Nanobody edits on a charged strand of PilZ

Pilus assembly protein PilZ, from Myxococcia, is the target here, and the sequence below may be one domain of it. The binder is a nanobody, numbered straight along its chain rather than by an antibody scheme. Structures and binding outcomes alike are computed here, not measured in a laboratory.

Target sequence: MGDRRDSPRIPLALLVRYPEVGGSFEERGGDVGLGGVYFEERFEPQGAGVELRFKLPTLQEEVRCLGEILRVSDEGEGVFGVHARFEELPSETERALARFIDDNELSRS

Starting nanobody sequence: QVQLVESGGGPVEAGGSLRLSCAASGRTSRIAVTAWFRQAPGKEREFLSVLLKSGKILSIADSVKGRFTMSRDPAKITVYLQMNGLKPEDTAVYYCAASPEYYYRTVGDPSNYDDWGQGTQVTVSS

The site poses a mixed chemical problem. A target strand carries greasy Ile69, Leu70 and Val72 among charged Glu68, Arg71, Asp74 and Glu75, and a nearby loop adds Glu44, Pro45, Gln46, Gly47 and Ala48. A binder has to cover the greasy patches while matching each charge with its opposite. In the starting model, the nanobody's CDR3 runs along the strand, with backbone-to-backbone hydrogen bonds to Leu70, Val72 and Asp74, while CDR1 and CDR2 reach the strand's end and the loop. The starting design is the first current lead.

What happens with Ser29Ile + Tyr102Arg? Ser29, in CDR1, only grazes target Asp74. Tyr102, in CDR3, hydrogen-bonds to Glu44, lies against Glu44 and Val72, and pairs with Val72 through its backbone.
Result: The pair comes out far behind in the prediction, and the lead stays. The model gives no reliable placement, so new contacts can't be read. Losing an aromatic ring beside Val72 may contribute, but the two edits aren't separated.

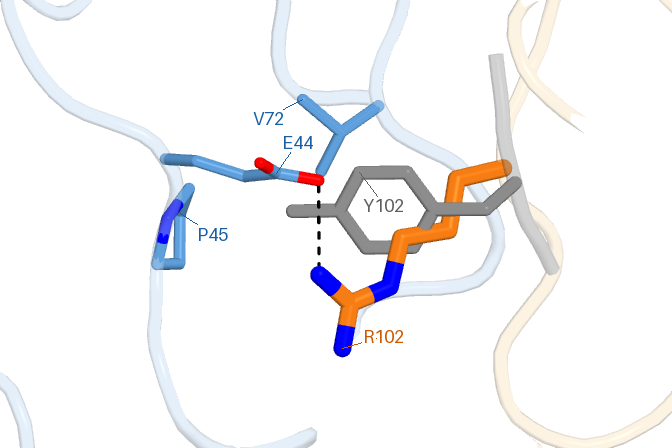
Close-up of Tyr102Arg, old side chain gray and new one orange, with target residues Glu44, Pro45 and Val72 in blue. Dashes in these pictures mark polar contacts in a single prediction; the text follows the consensus of the predictions, so the two can differ.

Does Arg105Ala + Asp109Asn matter? Both sit in CDR3. Arg105 forms a salt bridge with target Glu68 but also lies near Arg85, a like charge. Asp109 has no steady contact.
Result: The edits are predicted to be harmless, with no real change, and the lead stays. Neither new residue holds a steady contact. Perhaps the attraction to Glu68 was partly offset by repulsion from Arg85.

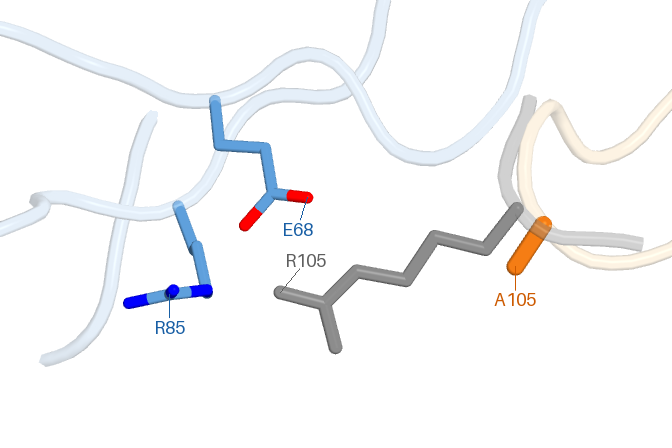
Close-up of Arg105Ala with target residues Glu68 and Arg85.

Can one positive side chain replace another in Arg30Lys? Arg30, in CDR1, hydrogen-bonds through its side chain to the backbone of Asp74.
Result: This edit also looks harmless in the prediction, about level with the lead, which is kept. Lys30 loses that hydrogen bond and only skims Asp74, Glu75 and Gly76. Keeping a positive charge near two acids may be enough.

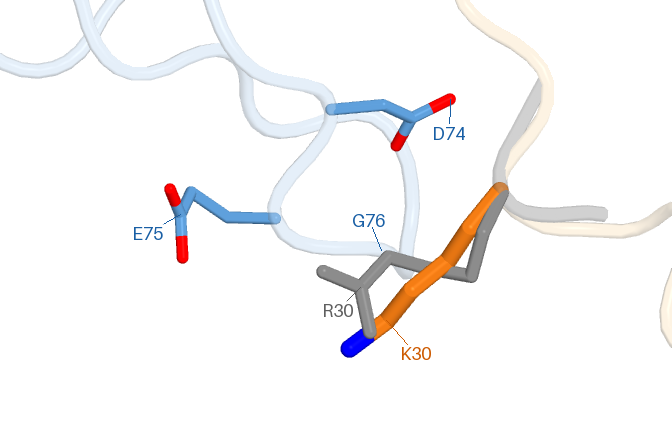
Close-up of Arg30Lys with target residues Asp74, Glu75 and Gly76.

What does Pro100Arg do? Pro100, in CDR3, meets Asp74 through a backbone-to-backbone hydrogen bond.
Result: The edit is computed to be favorable and becomes the current lead. Arg100 keeps the backbone pairing, adds a side-chain hydrogen bond to Asp74's backbone, and forms a salt bridge with Glu75. Arg30 also settles against Asp74 and Gly76. A likely reason is that a positive side chain suits this acidic end of the strand.

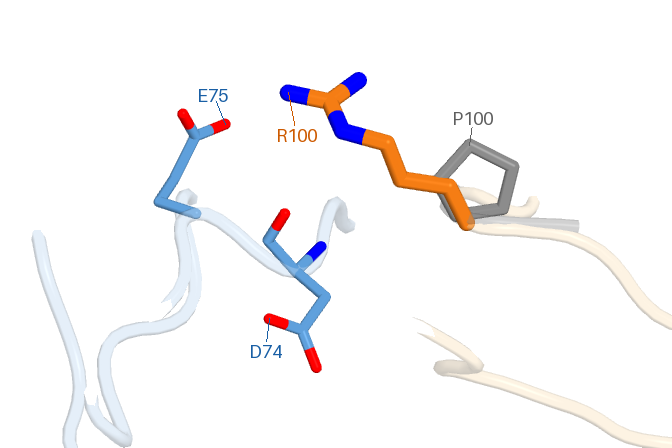
Close-up of Pro100Arg with target residues Asp74 and Glu75.

What if the charge there is reversed, by Arg100Asp? Arg100 now has the three contacts just described.
Result: Asp100 comes out behind in the prediction, so Arg100 stays. Only the backbone pairing with Asp74 survives at this position; Arg30 leaves Gly76, though Tyr104 gains a side-chain hydrogen bond to Gly47's backbone. An acid facing Asp74 and Glu75 probably meets repulsion.

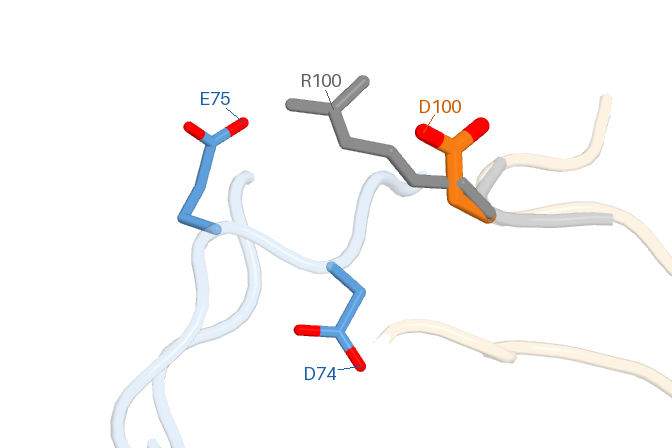
Close-up of Arg100Asp with target residues Asp74 and Glu75.

How does the lead respond to Tyr102Val + Tyr104Trp, both in CDR3? Tyr102 holds Glu44 and Val72 as before. Tyr104 hydrogen-bonds to Pro45's backbone, covers Gly47, Ala48, Ile69 and Val72, and pairs with Leu70 through its backbone.
Result: The pair is predicted to be very harmful, and the lead stands. No dependable pose emerges. Valine can't make Tyr102's side-chain hydrogen bond, and tryptophan is bulkier than tyrosine; either could be at fault.

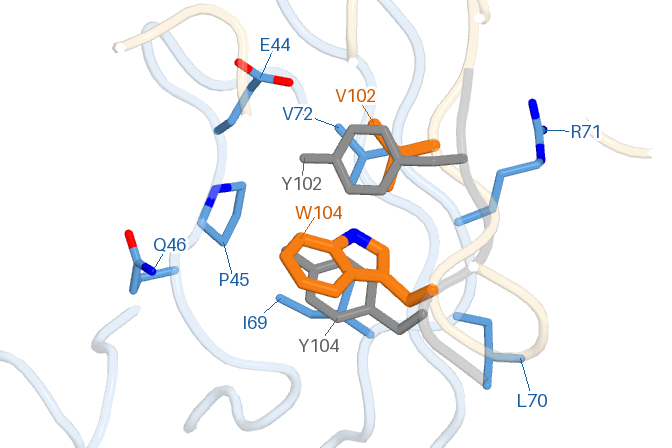
Close-up of Tyr102Val and Tyr104Trp, laid onto the earlier design's pose, with target residues including Glu44, Pro45, Ile69, Leu70 and Val72.

What about Lys53Tyr + Glu101Arg? Lys53, in CDR2, forms a salt bridge with Asp74, lies against Phe80, and hydrogen-bonds to Glu44 through its own backbone. Glu101, in CDR3, forms a salt bridge with Arg71 and touches Ser73.
Result: Computed to be strongly unfavorable, the pair is dropped. The new placement is too uncertain to read. Both edits remove a charge that had an opposite partner, a plausible cause, though their shares are unknown.

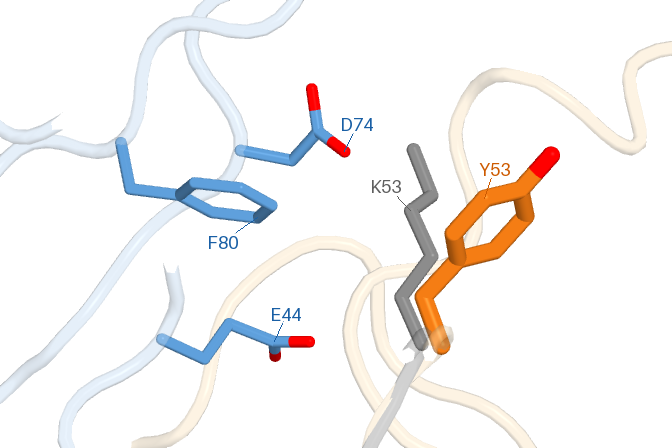
Close-up of Lys53Tyr, laid onto the earlier design's pose, with target residues Glu44, Asp74 and Phe80.

Next, what does Ile31Thr + Tyr104Thr bring? Ile31, in CDR1, only grazes Asp74. Tyr104 has the broad contacts listed two rounds ago.
Result: The pair comes out ahead in the prediction, and both edits are carried forward. Thr31 still only grazes Asp74. Thr104 keeps the backbone pairing with Leu70, hydrogen-bonds through its side chain to Ile69's backbone, and touches Ile69 and Leu70. Arg30 moves its salt bridge from Asp74 to Glu75, and Arg105 now reaches Leu70. Thr104 touches fewer residues than Tyr104 did, so the contacts don't fully explain the gain, nor show which edit earns it.

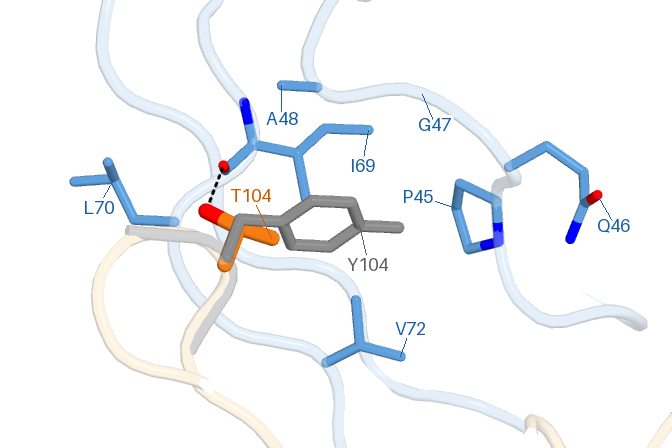
Close-up of Tyr104Thr with target residues including Pro45, Gly47, Ala48, Ile69, Leu70 and Val72.

Does the new lead tolerate Lys53Tyr + Arg105Gly? Lys53 has the same contacts as before. Arg105 pairs with Glu68, touches Leu70 and sits near Arg85.
Result: This round is predicted to be very harmful, and the lead is unchanged. Again no trustworthy pose appears. Lys53Tyr is common to two large losses, so losing its positive charge near Asp74 is a reasonable suspect, but it has never been tried alone.

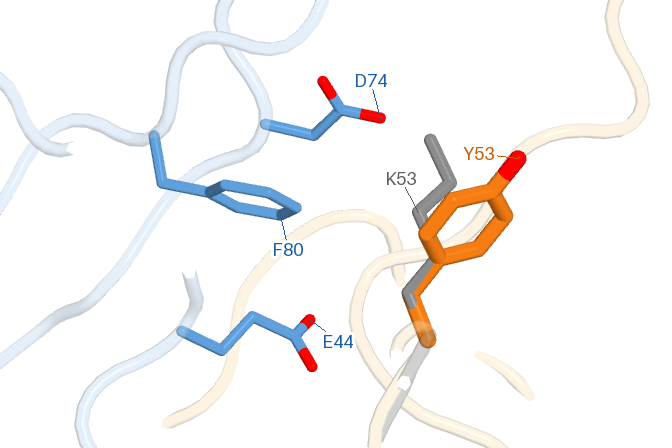
Close-up of Lys53Tyr with target residues Glu44, Asp74 and Phe80.

Is a small reshaping, Leu52Ile, acceptable? Leu52, in CDR2, rests against Glu44.
Result: Isoleucine falls behind in the prediction, and Leu52 stays. Ile52 still rests against Glu44, and Ser54 and Lys56 gain hydrogen bonds to Glu44 and to Gln46's backbone. But Arg30 loses its contact with Asp74 and its salt bridge with Glu75. The altered side-chain shape may disturb its surroundings.

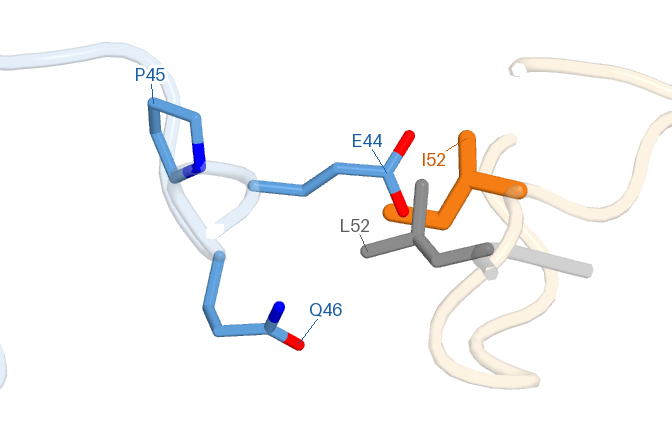
Close-up of Leu52Ile with target residues Glu44, Pro45 and Gln46.

What follows from Tyr102His + Thr104Leu? In this lead, Tyr102 lies against Val72 and pairs with its backbone; Thr104 holds Ile69 and Leu70.
Result: The pair is computed to be far worse than the lead, which remains. There is no reliable pose to interpret. Leucine can't make Thr104's side-chain hydrogen bond, one possible reason, but the histidine may matter as much.

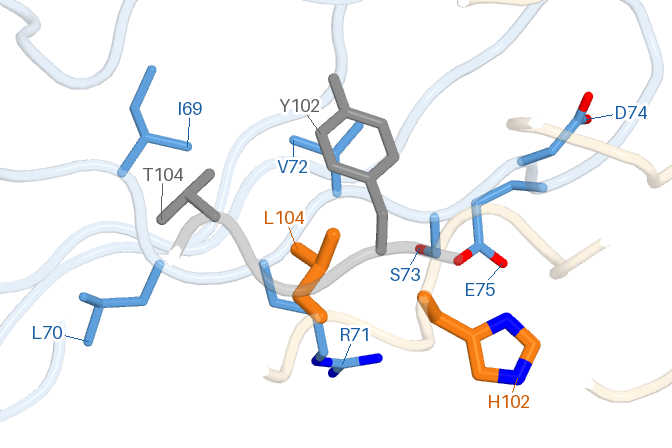
Close-up of Tyr102His and Thr104Leu, laid onto the earlier design's pose, with target residues including Ile69, Leu70, Val72 and Asp74.

Is the charge at position 100 still needed, or will Arg100Asn do? In this lead, Arg100's only listed contact is the backbone pairing with Asp74.
Result: The edit is predicted to be harmless, roughly level, and Arg100 is kept. Asn100 retains the pairing, though Arg30 loses its salt bridge with Glu75. A neutral side chain avoids the repulsion an acid would bring here.

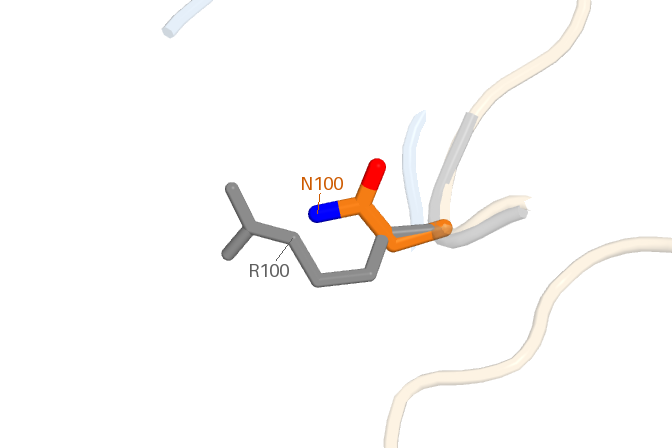
Close-up of Arg100Asn, with no target residue close enough to be drawn.

How does Thr31Ile + Leu52Phe fare? Thr31 grazes Asp74, and Leu52 rests against Glu44.
Result: It trails far behind in the prediction, and the lead holds. Both new residues keep their predecessors' contacts, and Ser54's backbone gains a hydrogen bond to Glu44. However, Arg30 loses Asp74 and Glu75, and Lys56 loses Gln46. Phenylalanine's extra bulk may push neighbors aside, but the edits aren't separated.

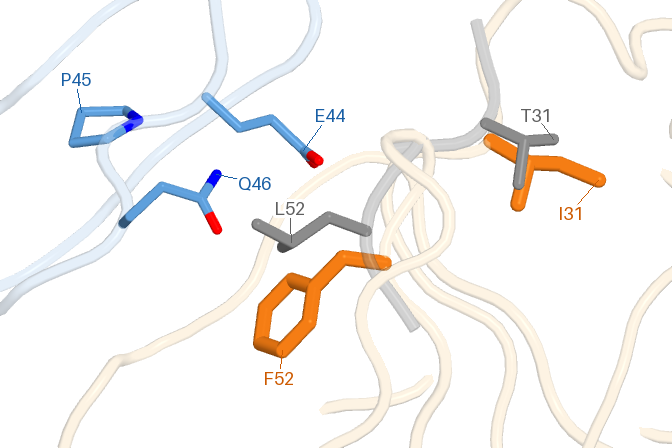
Close-up of Thr31Ile and Leu52Phe with target residues Glu44, Pro45 and Gln46.

What does Leu58Tyr change? Leu58, in CDR2, only brushes Gln46.
Result: The edit is predicted to be helpful and joins the current lead. Tyr58 lies firmly against Gln46, and Tyr102 gains a side-chain hydrogen bond to Pro45's backbone. A larger, aromatic side chain probably covers this loop better.

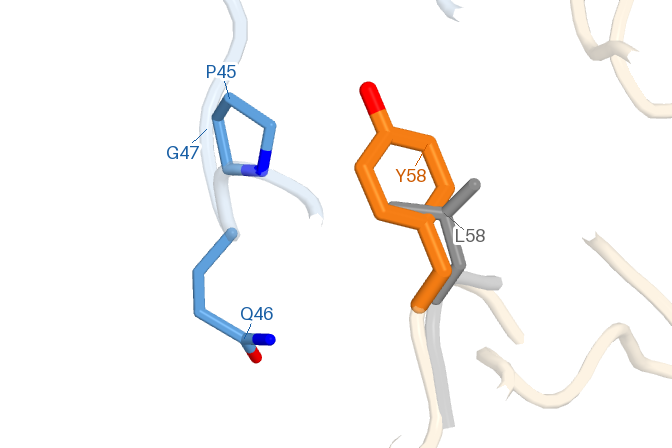
Close-up of Leu58Tyr with target residues Pro45, Gln46 and Gly47.

Can an aromatic ring take over in Glu101Tyr? Glu101 forms a salt bridge with Arg71 and touches Ser73.
Result: It is computed to be highly unfavorable, and Glu101 stays. The pose is no longer dependable. As the only edit, it points to this position directly: tyrosine has no negative charge to offer Arg71.

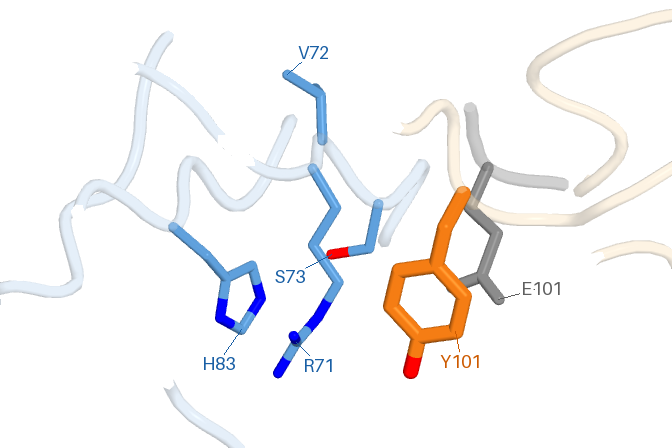
Close-up of Glu101Tyr with target residues Arg71, Val72, Ser73 and His83.

And Tyr58Phe + Glu101Lys? Tyr58 lies against Gln46; Glu101 has the contacts just given.
Result: The pair comes out behind in the prediction, so neither edit is kept. Phe58 touches Gln46 and Gly47, while Lys101 still touches Ser73 but faces Arg71 with a like charge. Lys53 also leaves Phe80, and Thr104 leaves Leu70. Repulsion at Arg71 is a likely cause, though Tyr58Phe can't be cleared.

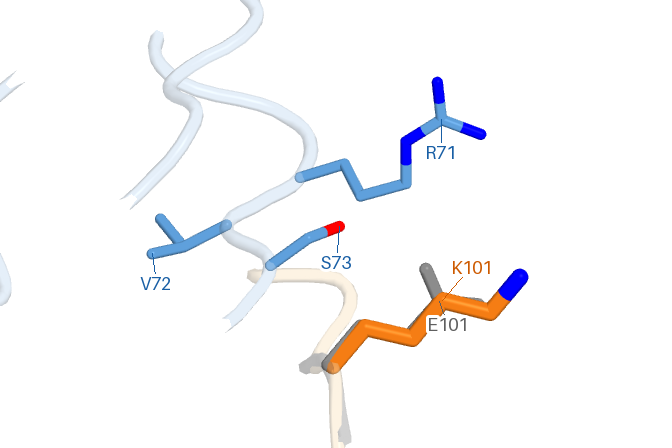
Close-up of Glu101Lys with target residues Arg71, Val72 and Ser73.

The overall best is therefore the start plus Ile31Thr + Leu58Tyr + Pro100Arg + Tyr104Thr, predicted to be far better than the starting design.

Final nanobody sequence: QVQLVESGGGPVEAGGSLRLSCAASGRTSRTAVTAWFRQAPGKEREFLSVLLKSGKIYSIADSVKGRFTMSRDPAKITVYLQMNGLKPEDTAVYYCAASREYYTRTVGDPSNYDDWGQGTQVTVSS

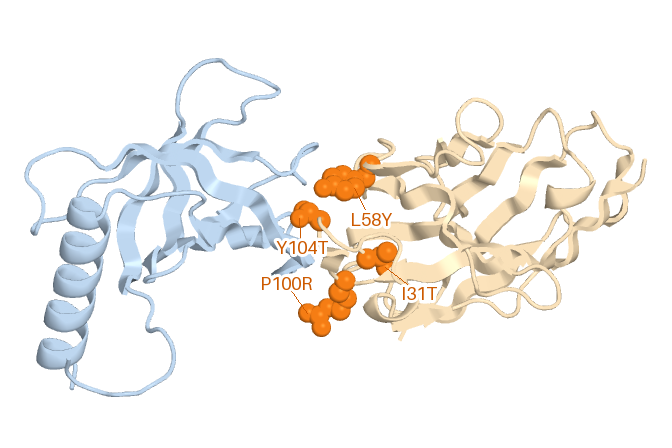
The whole final complex, target pale blue and binder pale orange, with the side chains that differ from the start as orange spheres.

What does this target want from a binder? The predictions favor a CDR3 that pairs along the strand and matches its charges. Position 101 calls for an acid opposite Arg71; tyrosine alone does great harm, and both rounds with a positive residue there also lose. Position 100 favors arginine over proline and tolerates asparagine, but an acid beside Asp74 and Glu75 is best avoided. Position 104 does well with threonine, though that gain arrived with Ile31Thr, and the losses with tryptophan or leucine came alongside changes at Tyr102. Tyr102 itself is best kept: arginine, valine and histidine all appear in large losses, never alone.

In CDR2, the predictions favor leucine at 52, a tyrosine at 58 against Gln46, and probably lysine at 53 near Asp74, whose replacement was tested only in pairs. Position 30 accepts either arginine or lysine. Arg105 looks less critical, since alanine was harmless in the starting design, alongside Asp109Asn. Whether any of these designs truly binds remains unknown.